Client: One lysine on a target helix stands out, flanked by antibody tryptophans and ringed by aspartates. The target is a putative Bacillus toxin, possibly just one domain of it.

Target sequence: DGCVAVPLKELGLKKNTKKIRNSIPDSLSKGRITEVKDVRKISNSKQFRDYAKMNKPIDLIVSKHSKVSKPLQKLIKNSNGSIKVRHGKNKYYTYNKYTKEGYYDRNQYLYN

Starting antibody Fv: VH: QVHLVQSGAEVKKPGASVKVSCKASGYTFTDYNIHWVRQAPGQRLEWMGWINPYYGNTRYSQKFQDRVTITRDTSASTAYMELSSLRSEDTAVYYCALDYWDDDDIDEHIWGQGTMVTVSS VL: DIVMTQSPDSLAVSLGERATINCKSSQNLPDFEGDDNWLAWYQQKPGQPPKLLFYWASKRASGVPDRFSGSGSGTDFTLTISSLQAEDVAVYYCHQDYTTVWTFGGGTKVEIK

Co-folded model of the target and the binder:
Amino acid sequence: DGCVAVPLKELGLKKNTKKIRNSIPDSLSKGRITEVKDVRKISNSKQFRDYAKMNKPIDLIVSKHSKVSKPLQKLIKNSNGSIKVRHGKNKYYTYNKYTKEGYYDRNQYLYN
Amino acid sequence: QVHLVQSGAEVKKPGASVKVSCKASGYTFTDYNIHWVRQAPGQRLEWMGWINPYYGNTRYSQKFQDRVTITRDTSASTAYMELSSLRSEDTAVYYCALDYWDDDDIDEHIWGQGTMVTVSS
Amino acid sequence: DIVMTQSPDSLAVSLGERATINCKSSQNLPDFEGDDNWLAWYQQKPGQPPKLLFYWASKRASGVPDRFSGSGSGTDFTLTISSLQAEDVAVYYCHQDYTTVWTFGGGTKVEIK
């Protein structure tokens, strides 16, 4: 579980400083919004609702201990975005019941 | 409180157009898409399309795409659905609706009261 | 588009008896975790807009009596009224919002036998 800068660098993404309304996405790159959250519970906050207005896919990077609320899952799904779990340096997995529970195998690594 | 209030009933002749309004209150209008759904007497609910009020872009049901136009006026917090080239089978109640979500784990499905449109010769 | 198929089209049930309504989707409707489904149930009485009963297939909306239950996964979903009351006479619809193109079941009219 790193700070925002480390996952962005690993994914080849540039840190963003531009606002969307009153919120600053961690990255705005290649027509996509990327947000990194290393907390236990992540909800459909004003921040994400601001991102949704951009009509761009929203990619959320979380830790293995993070729980993403159903409303936020719906917002990300509707944006054609993704939710990934960072599980160590350069190790990203699709967010699902297995990766949330810490189950994974060597053949399920996500590509950079 | 989140509310969607629609314009009143309309009676139209075949070939005319109708424009139904949906005024939103109690939330940030541009945060959520507004859907339009109709229901002919005794029939199932039928989705017509949605609008993103922030950008004004839309998506339409394939059935209605040639005749429906959904717009909004952000300063009035109001969405509109216009259906052109009306036929008798367009007689229905027209609803606006949205999935309202705030910071909580609640999936609120908010519907307007409906607008009866009657198409008769 | 995702097709939602309800059965039966109509159902007559004696007061206090169980009513069971089925909904089948043309594809799975899973959330990211795979534990829940983007399926809702509505109750609609004459002259009224649809009223939400359940979302995420089994999560009860506010104010919905305990006699209602929602269940199911994959493509098969069920709304059950354990003990039918007079005020439960209505048409019931399933609804998917897995995609932004909403689709509804054909409805099930519930009446008192």

Consultant: That is Lys74. H: and L: mark the antibody's heavy and light chains, target residues have no prefix, and numbering runs sequentially along each chain. All structures and outcomes here are computed, not measured, and may be mistaken.

Client: The first step is H:Asp103 to Gln in CDR-H3, where the aspartate forms a salt bridge with Arg49. What's the effect on binding?

Consultant: Negative, and strongly so in the prediction. No reliable pose emerges. Glutamine is polar but uncharged, so losing the attraction to Arg49 is a plausible cause.

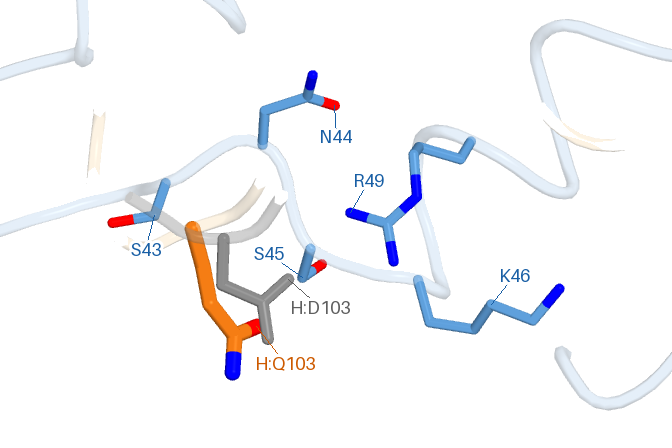
H:Asp103 to Gln near Arg49 and Lys46, with the old side chain gray, the new one orange and target residues blue. Here and below, any dashes link polar atoms that lie close in one sampled model; only those that persist from model to model count as bonds in the text.

Client: L:Trp38 in CDR-L1 lies against Lys70, Lys74 and Lys77. Should I prioritize changing it to Phe?

Consultant: No, predicted binding falls sharply, and the pose becomes uncertain. Lysine's long carbon stem packs well on a broad aromatic face, and phenylalanine may offer too little surface.

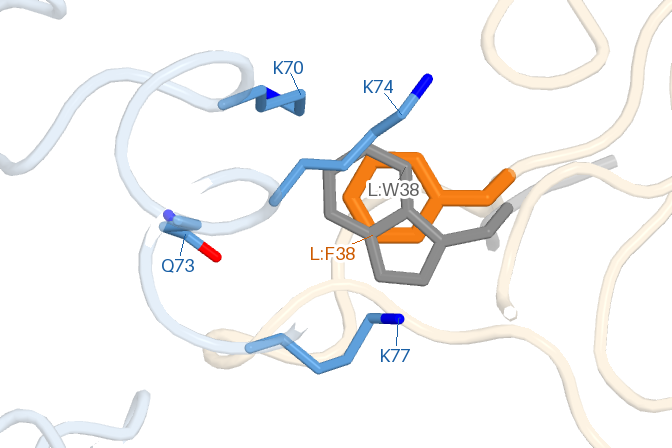
L:Trp38 to Phe, with Lys70, Gln73, Lys74 and Lys77.

Client: H:Tyr32 in CDR-H1 rests on Arg49. Does Leu there weaken or strengthen binding?

Consultant: It weakens predicted binding greatly, leaving no dependable pose. An aromatic ring can stack with arginine's flat, charged end, which leucine probably cannot imitate.

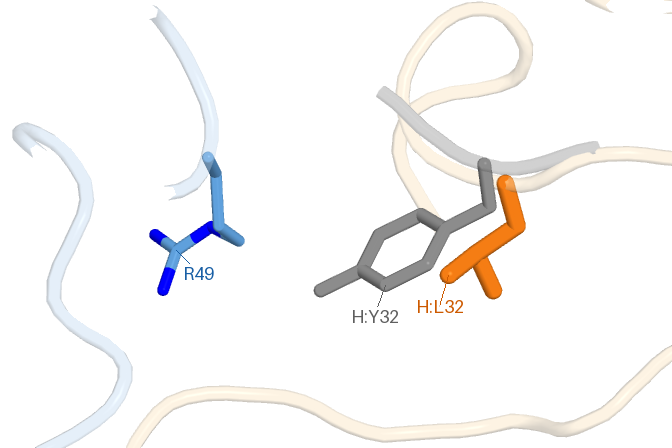
H:Tyr32 to Leu beside Arg49.

Client: L:Asp31 in CDR-L1 touches Lys70 and forms a salt bridge with it. Would you expect Glu to loosen the hold?

Consultant: Yes, the modelled hold is far looser, and the antibody cannot be placed with confidence. The charge is the same, so the extra length may be the trouble.

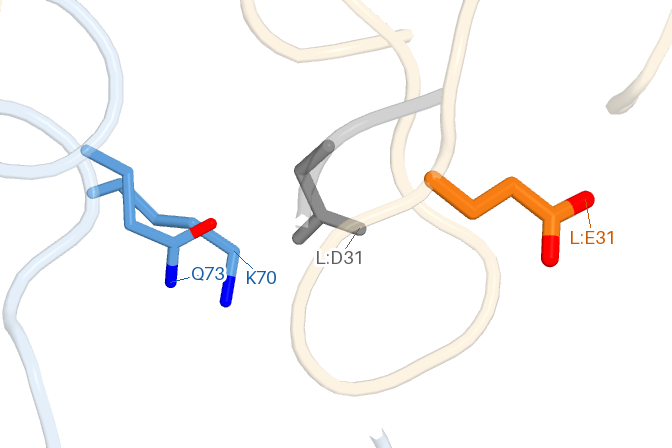
L:Asp31 to Glu, overlaid on the earlier pose, with Lys70 and Gln73.

Client: L:Glu33, in the same loop, has salt bridges to Lys67, Lys70 and Lys100. It also packs against Tyr95 and Lys100, and hydrogen-bonds to Tyr95 and, backbone to backbone, Lys97. What's the effect of Arg?

Consultant: Strongly negative, by prediction, with no trustworthy pose. A long, positive side chain among those lysines is likely to be repelled.

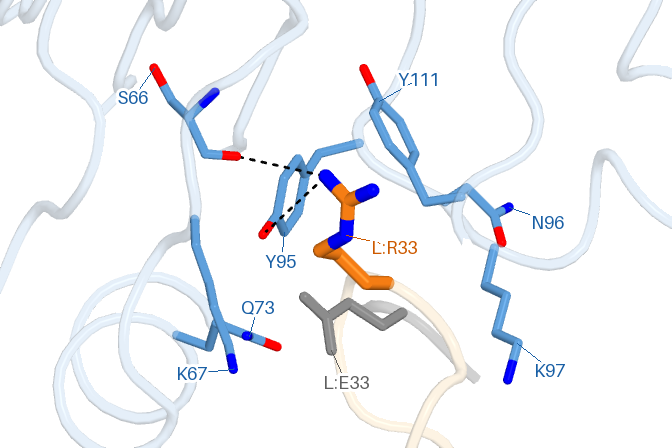
L:Glu33 to Arg, with Lys67, Tyr95, Asn96 and Lys97.

Client: Back to L:Trp38, on Lys70, Lys74 and Lys77. Should I prioritize Asp there?

Consultant: No, expected binding drops steeply, and no convincing pose appears. Taken with phenylalanine, this suggests that the position needs tryptophan's breadth, and that an opposite charge is no substitute.

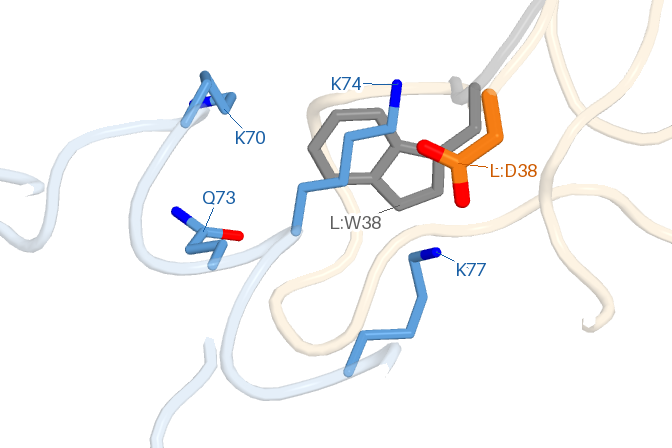
L:Trp38 to Asp, overlaid on the earlier pose, with Lys70, Lys74 and Lys77.

Client: H:Tyr54 in CDR-H2 leans on Arg21 and Lys53. Does His weaken or strengthen binding?

Consultant: Neither; predicted binding is about steady. Histidine keeps the Lys53 contact and gives up Arg21, which apparently contributes little. The starting antibody remains the best design so far.

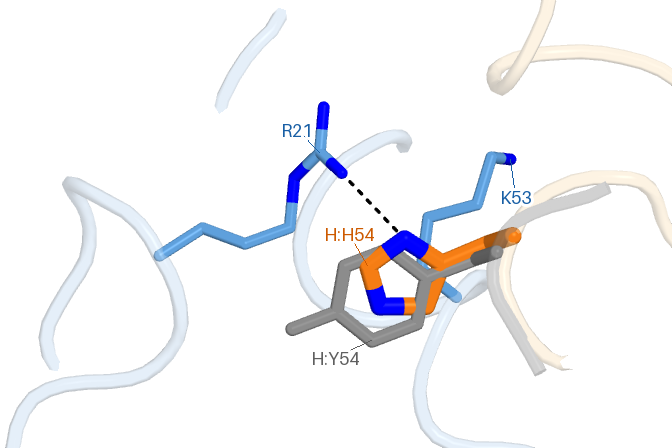
H:Tyr54 to His, with Arg21 and Lys53.

Client: H:Asp102 in CDR-H3 only grazes Asn44 and Arg49. Would Glu loosen the hold?

Consultant: Yes, the computed hold loosens, though less drastically than in the earlier losses, and the pose is unreliable. Such faint contacts don't explain it; the loop's own shape may be involved.

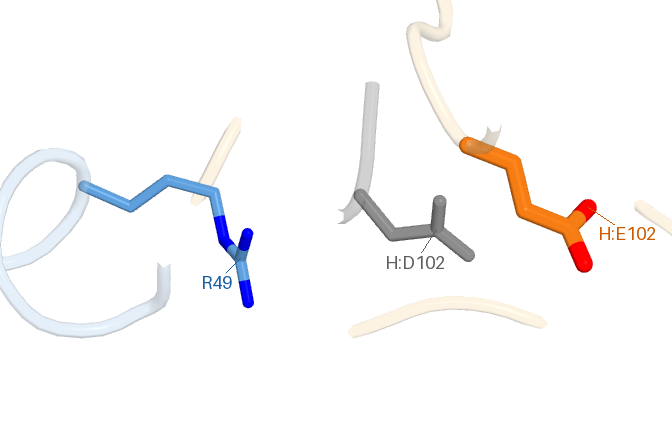
H:Asp102 to Glu near Arg49.

Client: What's the effect of L:Asp31 to Tyr, replacing the aspartate paired with Lys70?

Consultant: Heavily negative in the prediction, again without a settled pose. Glutamate and tyrosine are both larger than aspartate, so this spot probably needs a short side chain.

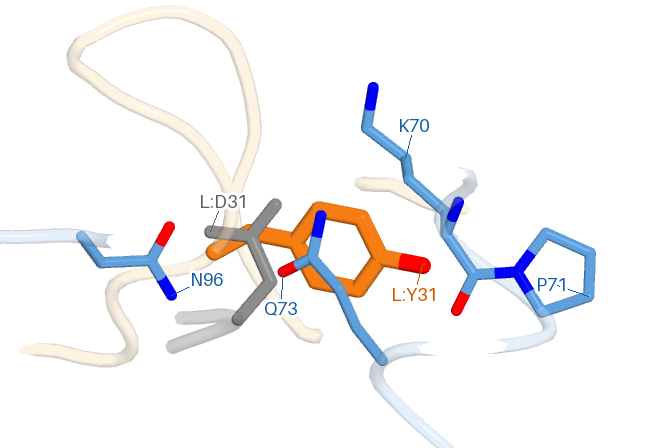
L:Asp31 to Tyr, with Lys70, Pro71, Gln73 and Asn96.

Client: Should I prioritize L:Glu33 to Asn, replacing the glutamate that bridges to Lys67, Lys70 and Lys100?

Consultant: Yes, predicted binding rises greatly, and this becomes the best design so far. Asparagine gives up those bridges, lies against Lys67 and hydrogen-bonds to the Val68 backbone. The pose shifts: L:Phe32 reaches Val62, L:Asp31 gains a hydrogen bond to Gln73, and H:Tyr55 gains one to the Asn55 backbone.

H:Asp31 and H:Tyr32 leave Arg49, and H:Asp31 also escapes the like charge of Asp50. The short amide seems to let the loop seat better, outweighing the lost salt bridges.

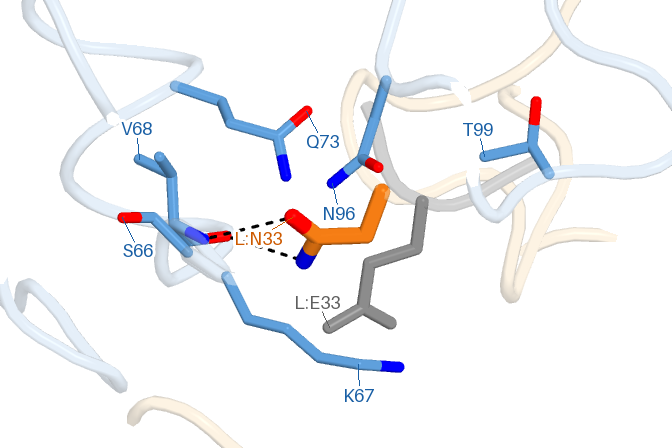
L:Glu33 to Asn, with the two designs superimposed, near Lys67, Val68 and Gln73.

Client: From that design, does L:Asn33 to Ser weaken or strengthen binding? The asparagine touches Lys67 and the Val68 backbone.

Consultant: It weakens it greatly in the model, so asparagine stays. Serine makes only a backbone-to-backbone bond with Lys97. The pose shifts, restoring some starting contacts and undoing the gains at Val62, Gln73 and Asn55. Being small and neutral seems insufficient; the amide's bond to Val68 probably matters.

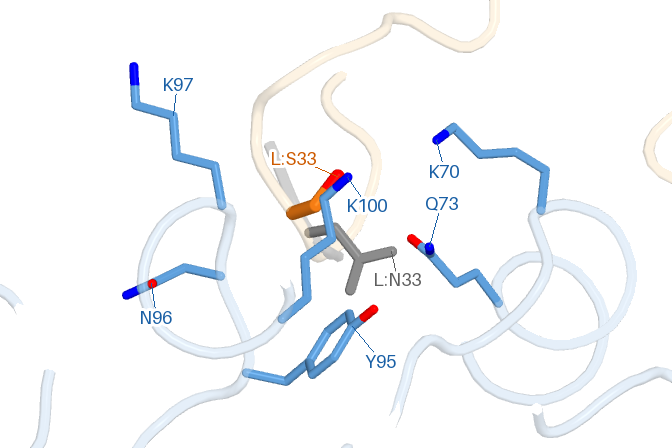
L:Asn33 to Ser, with the two designs superimposed, near Tyr95, Lys97 and Lys100.

Client: H:Tyr55 in CDR-H2 packs against Met54 and Asn55 and hydrogen-bonds to the backbones of Ala52 and Asn55. Would His loosen the hold?

Consultant: No, it tightens the predicted hold, and joins L:Asn33 in the best design so far. Histidine keeps both backbone bonds and the Asn55 packing, but leaves Met54, while H:Asp31 loses its bridge to Lys53. The contacts alone don't explain the gain; a compact polar ring may simply fit better.

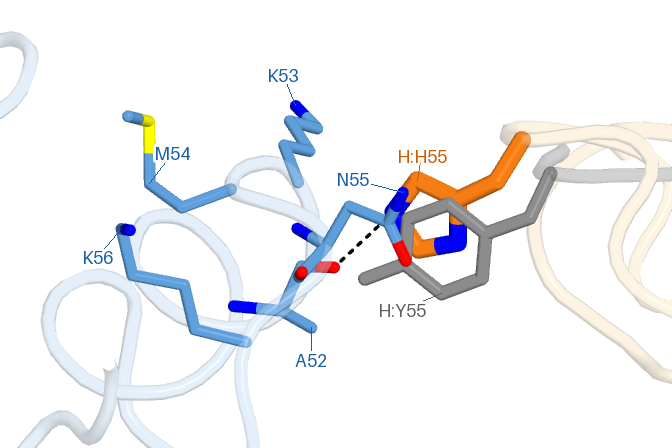
H:Tyr55 to His, with Ala52, Met54 and Asn55.

Client: L:Phe32 in CDR-L1 nestles among Val62, Val68, Gln73, Ile83, Lys84, Val85, Thr94, Tyr95 and Asn96. Its backbone hydrogen-bonds to Gln73 and Asn96. What's the effect of Ser?

Consultant: Very negative, as predicted, so phenylalanine stays. Serine bonds to Gln73 and touches Ile83, but the other contacts vanish. L:Asn33 gains packing on Val68 and L:Asp97 a bridge to Lys74, yet these apparently cannot make up for emptying a largely hydrophobic pocket.

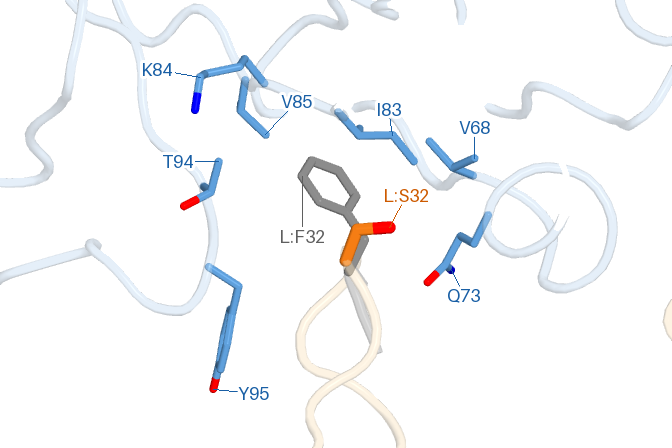
L:Phe32 to Ser, with Val68, Gln73, Ile83, Val85 and Tyr95.

Client: H:Asp107 in CDR-H3 forms a salt bridge with Lys74. Should I prioritize Glu?

Consultant: No particular reason; expected binding is about unchanged, so aspartate stays. Glutamate keeps the bridge, suggesting that either length serves. L:Asp97 also pairs with Lys74, and H:Asp104 gains a bridge to Lys41 and contact with Ser69, without evident benefit.

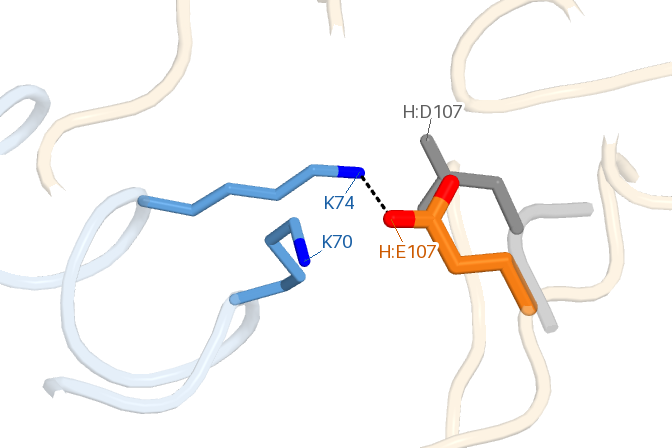
H:Asp107 to Glu, with Lys70 and Lys74.

Client: H:His55 rests on Asn55 and bonds to the Ala52 and Asn55 backbones. Does Asn there weaken or strengthen binding?

Consultant: It weakens predicted binding, so histidine is kept. Asparagine still touches Asn55 but makes neither backbone bond. It may lack the reach that both histidine and tyrosine have.

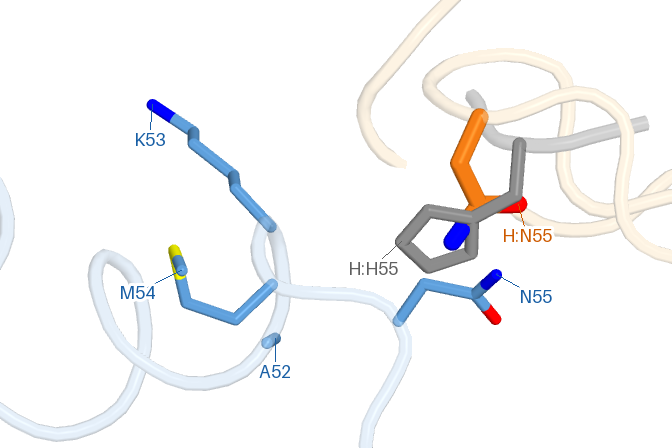
H:His55 to Asn, with Ala52, Lys53, Met54 and Asn55.

Client: H:Tyr54 now packs only against Lys53. Would Asn loosen the hold?

Consultant: No, the modelled hold is about the same, and tyrosine stays. Asparagine hydrogen-bonds to the Lys53 backbone and H:Asp31 regains its bridge to Lys53, while H:His55 loses its backbone bonds. These may roughly cancel.

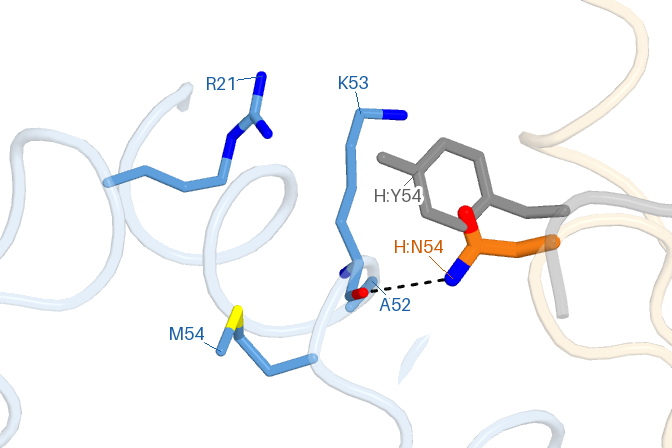
H:Tyr54 to Asn, with Arg21, Ala52, Lys53 and Met54.

Client: Which design is best overall?

Consultant: The one carrying L:Glu33 to Asn and H:Tyr55 to His. It is predicted to bind far better than the start, with a confidently modelled interface.

Its sequence: VH: QVHLVQSGAEVKKPGASVKVSCKASGYTFTDYNIHWVRQAPGQRLEWMGWINPYHGNTRYSQKFQDRVTITRDTSASTAYMELSSLRSEDTAVYYCALDYWDDDDIDEHIWGQGTMVTVSS VL: DIVMTQSPDSLAVSLGERATINCKSSQNLPDFNGDDNWLAWYQQKPGQPPKLLFYWASKRASGVPDRFSGSGSGTDFTLTISSLQAEDVAVYYCHQDYTTVWTFGGGTKVEIK

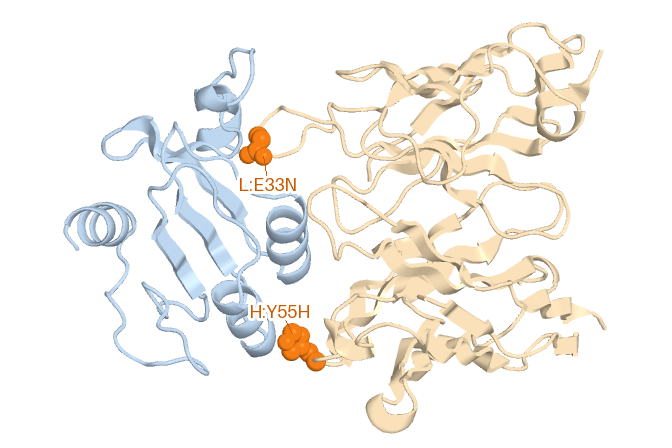
The whole final complex, with the target pale blue, the antibody pale orange and the changed side chains as orange spheres.

Client: So what does this target want from a binder?

Consultant: The predictions favor a close fit by CDR-L1. That means a large hydrophobic side chain at L:Phe32, in the pocket lined by Val62, Val68, Ile83 and Val85, and a short amide at L:Asn33 to meet the Val68 backbone. Beside Lys70 and Gln73, they favor the short L:Asp31 and the broad ring of L:Trp38.

Lys74 is held by the acids H:Asp99 and H:Asp107, the latter tolerating glutamate, and by the ring of H:Trp101; H:Asp99 and H:Trp101 are untested. Near Ala52 and Asn55, the predictions favor the compact, hydrogen-bonding ring of H:His55, while neighboring H:Tyr54 accepts histidine or asparagine.

They argue against arginine or serine at L:Asn33, enlarging L:Asp31, and shrinking L:Phe32, L:Trp38 or H:His55. The changes at H:Tyr32, H:Asp102 and H:Asp103 also look harmful, though that evidence comes only from the starting pose, where they face Arg49. Above all, the predictions warn against choosing by charge alone: even on this lysine-rich surface, the largest computed gain comes from replacing an acid with a neutral amide.